Biochemist: Which surface of the target does this antibody Fv cover? The target is a polyhydroxyalkanoic acid system family protein from the Terrabacteria group.

Target sequence: MPKSTVTVPHTLGKEEALNRLTGLLSQAKAQYGDRITDVHENWTESGGTFSFKAMNFTICGSLDVTDTDVEINGEYPWAAKPFQGTIEATLRERAERLLA

Starting Fv: VH: DVQLQESGPSLVKPSQTLSLTCSVTGDSVARNYWSWIRKFPGNRLEYMGFVGTDGETDYNPSLKSRISITRDTSKNQYYLDLNSVTTEDTATYYCANWHLEYWGQGTLVTVSA VL: DIVLTQSPATLSVTPGNSVSLSCRASQSVSSILHWYQQKSHESPRLLIKYASQLHSGIPSRFSGSGSGTDFTLSINSVETEDFGMYFCQQSYSFPATFGGGTKLEIK

A model of the two together, with the target as the first chain:
Amino acid sequence: MPKSTVTVPHTLGKEEALNRLTGLLSQAKAQYGDRITDVHENWTESGGTFSFKAMNFTICGSLDVTDTDVEINGEYPWAAKPFQGTIEATLRERAERLLA
Amino acid sequence: DVQLQESGPSLVKPSQTLSLTCSVTGDSVARNYWSWIRKFPGNRLEYMGFVGTDGETDYNPSLKSRISITRDTSKNQYYLDLNSVTTEDTATYYCANWHLEYWGQGTLVTVSA
Amino acid sequence: DIVLTQSPATLSVTPGNSVSLSCRASQSVSSILHWYQQKSHESPRLLIKYASQLHSGIPSRFSGSGSGTDFTLSINSVETEDFGMYFCQQSYSFPATFGGGTKLEIK
């Protein structure tokens, strides 16, 4: 299984960063329309888990939130490998905007 | 309209290196991922590995120490090198795109003394 | 590696009848399983992608179903041109793997 890790620094502290990240994929879905479907998110005090469907692939992952960083981890079917860079860039851009 | 075509020797001696070329038309070798597959006598198919954008490669673990897949984007070609062959490497070799939608015609390579 | 087990190994059928071919995976491949036809001296031909999506240019008498570990290729009203080998293939986990094939032959 191909894996991705995206790390985004911030200066907000853990609690505020987490509050801003709630709904990250649901907000991305609103921007990208039906290209991302079946969004599921489950949040905890220090991060969360997520899944969504893009182009016939179910992508799963987790977030870990600290006082200074958010680490986003994703896992893909091997067939999705050519799209990995686009997925990573999109997640990085969205998280950077939310944490600014 | 993507077309792939394998070329290379049909006979290779044991312990030598099997070297094949895939020529691609209708698409860019530089911008996509490309695969090698082989079919043994008895209809068993084996995915061998790929070369992708920026020259990224990965290989079937069963072949990892012996296989190399490279490309020449100026010729729009990619290549298979399989080292130290034995008679068990006798197979029809195919090149194909990432999605395994477009295949070459296949080339039979026999490994024999 | 994910092992794909196809059954039956050989299927004899009279043209006009319908058949189903089975592919079982050793672990879940989600829906990332594809079906190919290969006739003698030809390259594999993609029939069904992602378990159930008919590939462009393939006759509608072909269909696919299943997810996870259990998959079926169905051919309604087999025609003489349909005889040959059929393979399933997964791209869920590297390396991609193929089933051992089902030979479809005239009864």
């Amino acid at each position: 299984m191909p894996k991705s890790t995206v790390t985004v620094p911030h200066t907000l502290g853990k609690e505020e960063a987490l509050n801003r990240l709630t709904g990250l994929l649901s907000q991305a879905k609103a921007q990208y329309g039906d290209r991302i479907t079946d969004v599921h998110e489950n949040w905890t005090e220090s991060g969360g888990t997520f899944s969504f469907k893009a182009m016939n692939f179910t992508i799963c992952g987790s977030l870990d939130v600290t006082d200074t960083d958010v680490e986003i981890n994703g896992e893909y079917p091997w067939a999705a490998k050519p799209f990995q860079g686009t997925i990573e860039a999109t997640l990085r851009e969205r998280a950077e905007r939310l944490l600014a | 309209d993507v077309q792939l075509q394998e070329s290379g020797p049909s006979l290779v001696k044991p312990s030598q290196t099997l070297s094949l070329t895939c020529s691609v038309t209708g698409d860019s070798v530089a911008r996509n991922y490309w695969s090698w597959i082989r079919k043994f006598p008895g209809n068993r198919l084996e995915y061998m590995g790929f070369v992708g954008t920026d020259g990224e490669t990965d290989y079937n673990p069963s072949l990892k120490s012996r296989i190399s897949i490279t490309r020449d984007t100026s010729k729009n070609q990619y290549y298979l090198d399989l080292n130290s062959v034995t008679t068990e490497d006798t197979a029809t070799y195919y090149c194909a795109n990432w999605h395994l939608e477009y295949w070459g015609q296949g080339t039979l390579v026999t490994v024999s003394a | 590696d994910i092992v794909l087990t196809q059954s039956p190994a050989t299927l004899s059928v009279t043209p006009g009848n319908s058949v189903s071919l089975s592919c079982r995976a050793s672990q879940s491949v989600s829906s990332i399983l594809h079906w190919y036809q290969q006739k003698s001296h030809e390259s594999p031909r993609l029939l069904i992608k992602y378990a159930s999506q008919l590939h462009s240019g393939i006759p509608s008498r072909f269909s696919g179903s299943g997810s996870g570990t259990d998959f079926t290729l169905s051919i309604n009203s087999v025609e003489t041109e349909d005889f040959g080998m059929y393979f399933c293939q997964q791209s869920y986990s590297f390396p991609a793997t193929f089933g051992g094939g089902t030979k479809l032959e005239i009864k």

Structural biologist: It covers a largely hydrophobic, mostly helical patch from P77 to P82, along with N56, F57 and M1. Antibody residues carry H: or L: for the heavy or light chain, numbered sequentially along each, and target residues have no prefix. All structures and binding outcomes here are computed predictions, not measurements.

Biochemist: The first trial pairs H:W98F with L:Y92L. The tryptophan touches W78, A79, K81 and P82 and hydrogen-bonds to the A79 backbone. The tyrosine rests against M1 and P77, with a backbone hydrogen bond to W78. Does the Fv attach better?

Structural biologist: No, it is predicted to attach about as before, so the starting design remains the current lead. Both new residues keep the packing. H:F98 lacks the bond to A79, but H:H99 now supplies one, which may compensate.

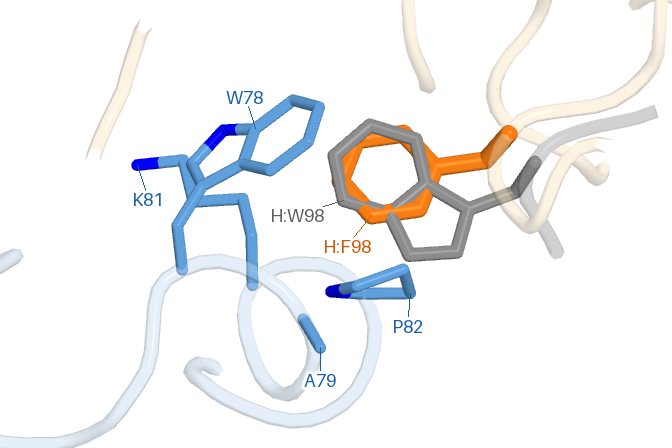
H:W98F beside W78, A79, K81 and P82, with the old side chain gray, the new one orange and target residues blue. Each close-up shows one of several predicted models, with close polar atoms joined by dashes; a bond that most other predictions lack is treated as absent in the text.

Biochemist: L:I32 touches F57 and P77, and L:Y50 lies against N56 and F57. After L:I32V and L:Y50D, how well does the Fv bind?

Structural biologist: Less well, by prediction. L:V32 keeps only P77 and L:D50 only N56. Uncovering the F57 ring is a plausible cost, though neither replacement can be blamed separately.

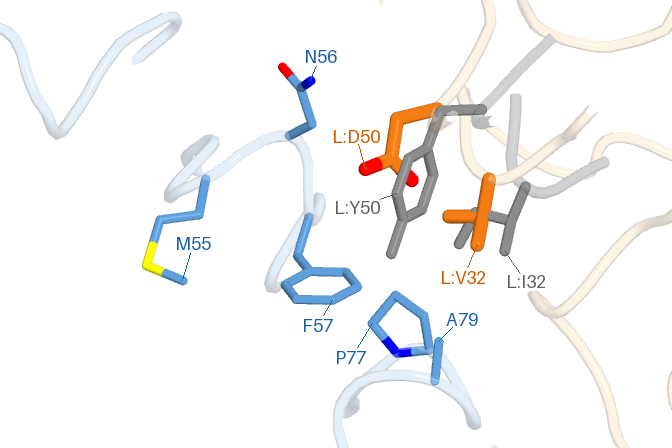
L:I32V and L:Y50D with M55, N56, F57, P77 and A79.

Biochemist: At those same two positions around F57, would you classify L:I32L with L:Y50G as enhancing, neutral or detrimental?

Structural biologist: Detrimental to predicted affinity. No reliable binding arrangement emerges, so I cannot describe new contacts. Glycine removes the whole aromatic side chain and leucine branches differently from isoleucine, and either might spoil the fit.

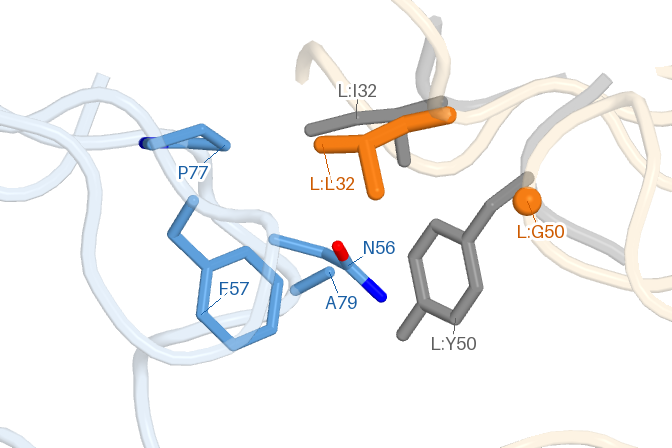
L:I32L and L:Y50G with N56, F57, P77 and A79.

Biochemist: L:S91 touches W78 and bonds backbone to backbone with A79, while L:Y92 covers M1 and P77. Is L:S91F with L:Y92R likely to gain or lose affinity?

Structural biologist: It is predicted to lose a great deal, and its placement on the target is uncertain. A bulky ring and a new charge may disturb a loop whose backbone approaches the target closely.

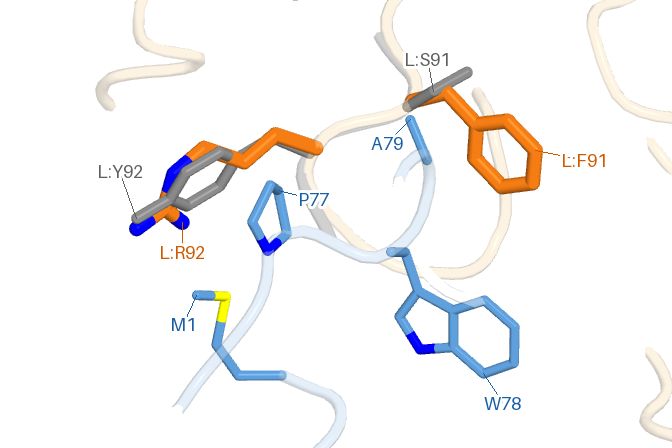
L:S91F and L:Y92R with M1, P77, W78 and A79.

Biochemist: Take L:Y92L alone, exchanging the ring against M1 and P77 for leucine. Does the Fv attach better?

Structural biologist: No, it is predicted to attach far less well, with no dependable structure to inspect. The same replacement is tolerated alongside H:W98F, so its effect seems to depend on its surroundings. The starting design is still the current lead.

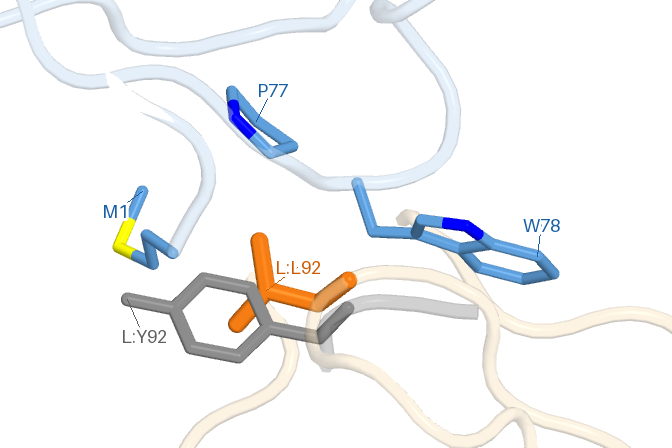
L:Y92L with M1, P77 and W78.

Biochemist: H:H99, in CDR-H3, has no consistent contact with the target in the current lead. How well does the H:H99F variant bind?

Structural biologist: Probably better, according to the prediction, and it becomes the current lead. H:F99 reaches F83 on the target helix. A larger, less polar ring likely extends the hydrophobic interface.

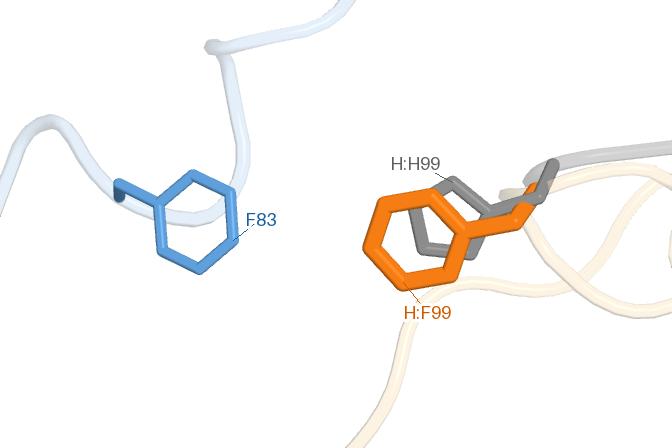
H:H99F with F83.

Biochemist: With H:F99 in place, L:Y92 still meets M1, P77 and the W78 backbone. How would you classify L:Y92L now?

Structural biologist: Strongly detrimental to computed affinity, so the tyrosine stays. L:L92 retains the same partners and the backbone hydrogen bond, so the contacts do not explain the drop.

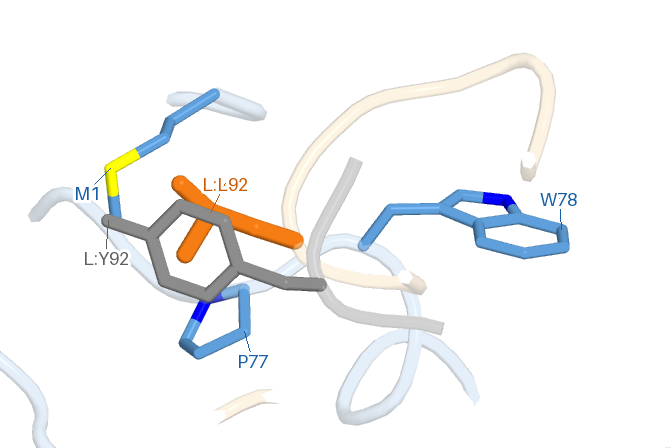
L:Y92L beside M1, P77 and W78.

Biochemist: L:S30, in CDR-L1, only grazes T58. Would L:S30N gain or lose affinity?

Structural biologist: Likely neither. Predicted affinity holds, and the replacement is not kept. Asparagine also just brushes T58, which suggests this position is too peripheral for a modest polar exchange to matter.

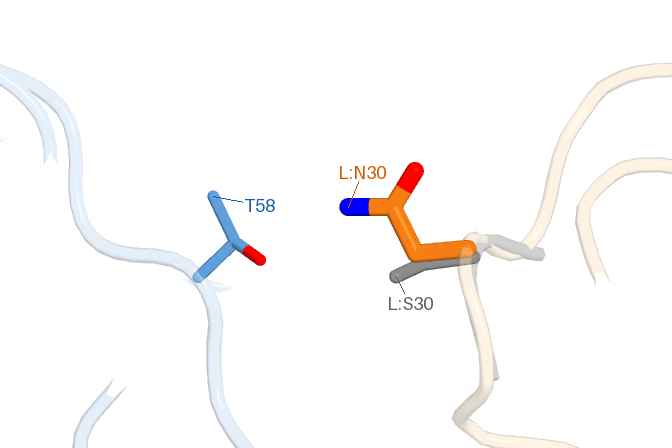
L:S30N with T58.

Biochemist: L:A96, in CDR-L3, sits against W78. Does the Fv attach better after L:A96F?

Structural biologist: Yes, it is predicted to, and L:F96 joins H:F99 in the current lead. It still meets W78, and H:Y33 gains a contact with K81. A phenyl ring probably covers more of the target's indole than a methyl group can.

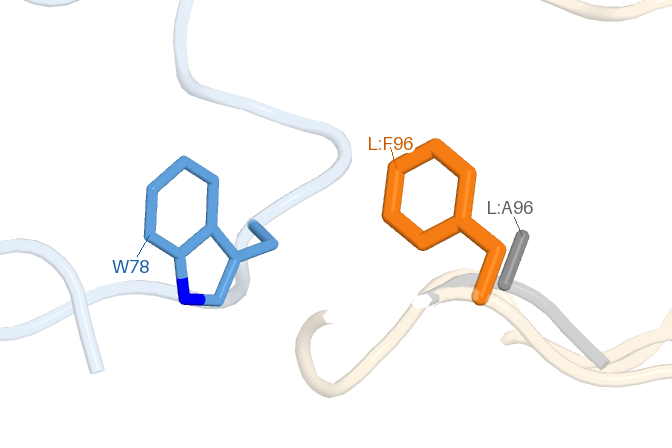
L:A96F with W78.

Biochemist: H:W98 spans W78, A79, K81 and P82 and bonds to the A79 backbone. How well does the current lead bind with H:W98F alone?

Structural biologist: Far less well in the prediction, with no trustworthy arrangement, so tryptophan stays. Phenylalanine is smaller and has no ring NH to donate. In the first trial H:H99 takes over that bond, but the H:F99 side chain cannot, which may explain the difference.

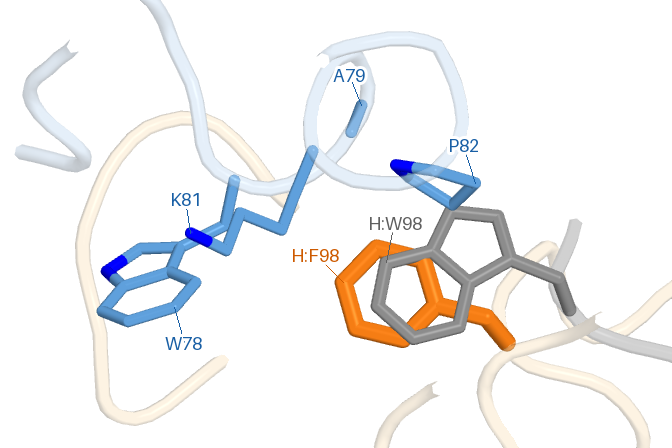
H:W98F with W78, A79, K81 and P82.

Biochemist: L:I32 at this point touches only P77, and L:Y92 meets M1, P77 and the W78 backbone. Is L:I32Y with L:Y92L enhancing, neutral or detrimental?

Structural biologist: Enhancing, as modelled, and both enter the current lead. L:Y32 lies against F57 and P77 and hydrogen-bonds to the T58 backbone. L:L92 keeps the old contacts, while H:W98 loses its packing against A79. The new tyrosine's reach is an attractive explanation, since L:Y92L alone fares badly twice, but neither replacement is tried singly in this background, so the gain belongs to the pair.

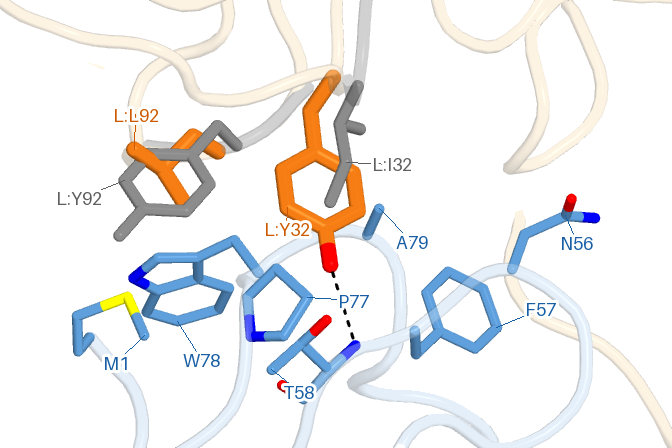
L:I32Y and L:Y92L with M1, N56, F57, T58, P77, W78 and A79.

Biochemist: So L:Y32 engages F57, T58 and P77, and L:S91 bonds to the A79 backbone. Is L:Y32N with L:S91E likely to gain or lose affinity?

Structural biologist: A large loss is predicted. L:N32 hardly reaches P77, and L:E91 rests against W78. The H:W98 hydrogen bond moves from A79 to W78 and H:F99 picks up A79, while L:Y50 loses N56 and L:L92 loses P77. Removing a ring while putting a charge beside a hydrophobic patch seems to shift the whole fit.

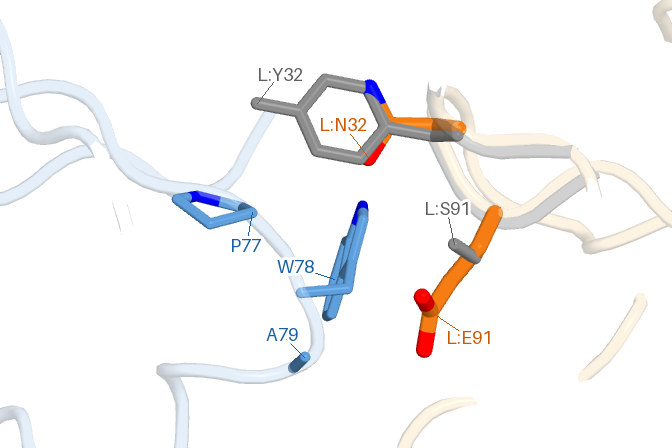
L:Y32N and L:S91E with P77, W78 and A79, the old binder superimposed on the new pose.

Biochemist: H:F50, in CDR-H2, also lies against W78. Does H:F50Y make the Fv attach better?

Structural biologist: No, the predicted attachment is about as before, and the current lead keeps phenylalanine. Tyrosine still meets W78, and H:W98 regains its packing against A79. The ring apparently does the work, with little added by the hydroxyl.

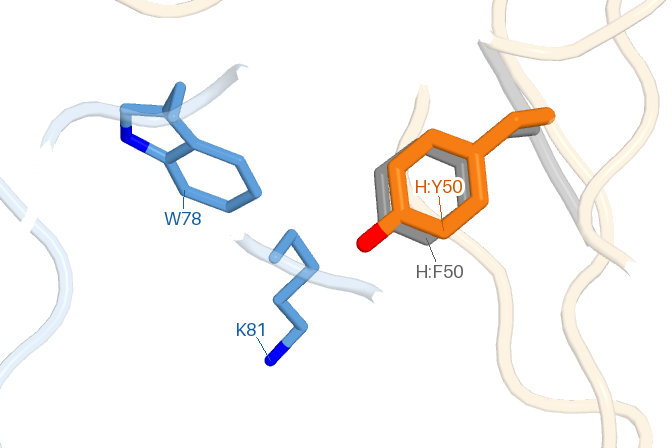
H:F50Y with W78 and K81.

Biochemist: How well does it bind after L:Y32R, at the position touching F57, P77 and the T58 backbone?

Structural biologist: It is expected to bind far less well, and the complex is too uncertain to read contacts from. Arginine is long and can donate hydrogen bonds, but its flexible, charged side chain probably substitutes poorly for a ring against F57 and P77. L:Y32 stays.

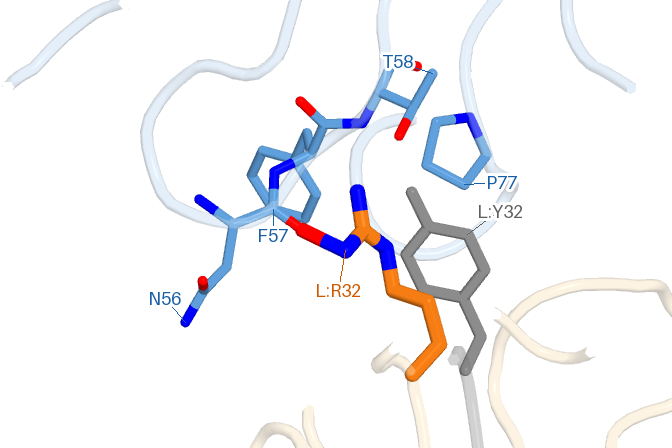
L:Y32R with N56, F57, T58 and P77.

Biochemist: H:F99 rests against F83. How would you classify H:F99L?

Structural biologist: Detrimental to predicted affinity, so it is not kept. Leucine loses F83 and only skims A79, and H:W98 loses its contact with K81. Since histidine also misses F83, this position seems to need phenylalanine's reach as well as its hydrophobicity.

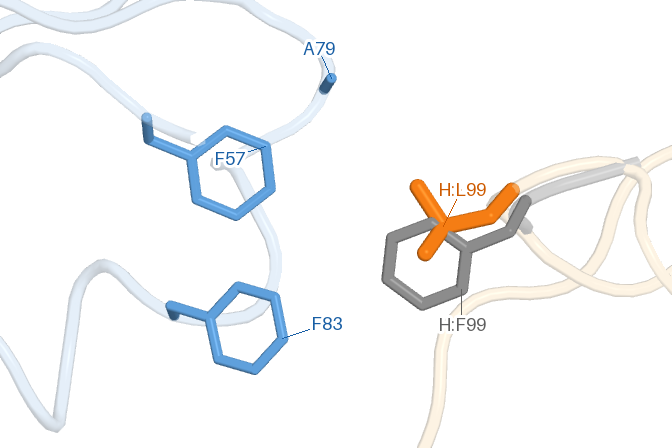
H:F99L with F57, A79 and F83.

Biochemist: Which design is best overall?

Structural biologist: The one carrying H:H99F, L:A96F, L:I32Y and L:Y92L. It is predicted to bind far better than the starting Fv, and its interface is modelled with confidence.

Final Fv: VH: DVQLQESGPSLVKPSQTLSLTCSVTGDSVARNYWSWIRKFPGNRLEYMGFVGTDGETDYNPSLKSRISITRDTSKNQYYLDLNSVTTEDTATYYCANWFLEYWGQGTLVTVSA VL: DIVLTQSPATLSVTPGNSVSLSCRASQSVSSYLHWYQQKSHESPRLLIKYASQLHSGIPSRFSGSGSGTDFTLSINSVETEDFGMYFCQQSLSFPFTFGGGTKLEIK

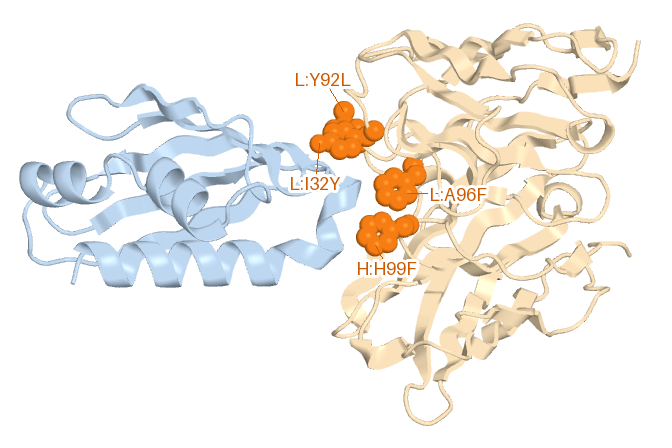
The whole final complex, with the target pale blue, the binder pale orange and the side chains that differ from the start as orange spheres.

Biochemist: What does this target want from a binder?

Structural biologist: The predictions favor aromatic rings over its exposed hydrophobic residues. H:F50, L:F94 and L:F96 surround W78, with tyrosine doing about as well as H:F50. H:F99 reaches F83, H:W98 and H:Y33 cover K81 and P82, and L:Y32 and L:Y50 cover F57.

They also favor keeping the polar contacts around that packing. H:W98 and L:Y32 bond through their side chains to the backbones of A79 and T58, while L:S91 and L:L92 pair their own backbones with A79 and W78. The salt bridge from H:E56 to K81 and the hydrogen bond from L:Q53 to N56 persist, though no trial probes them.

They disfavor shrinking the residues against F57 or F83, and removing H:W98 without another donor for A79. Every variant that introduces charge in the light-chain contact loops fares worse, though only L:Y32R isolates such a replacement. L:Y92L needs caution, because it is tolerated in two pairings but sharply lowers predicted binding both times it comes alone.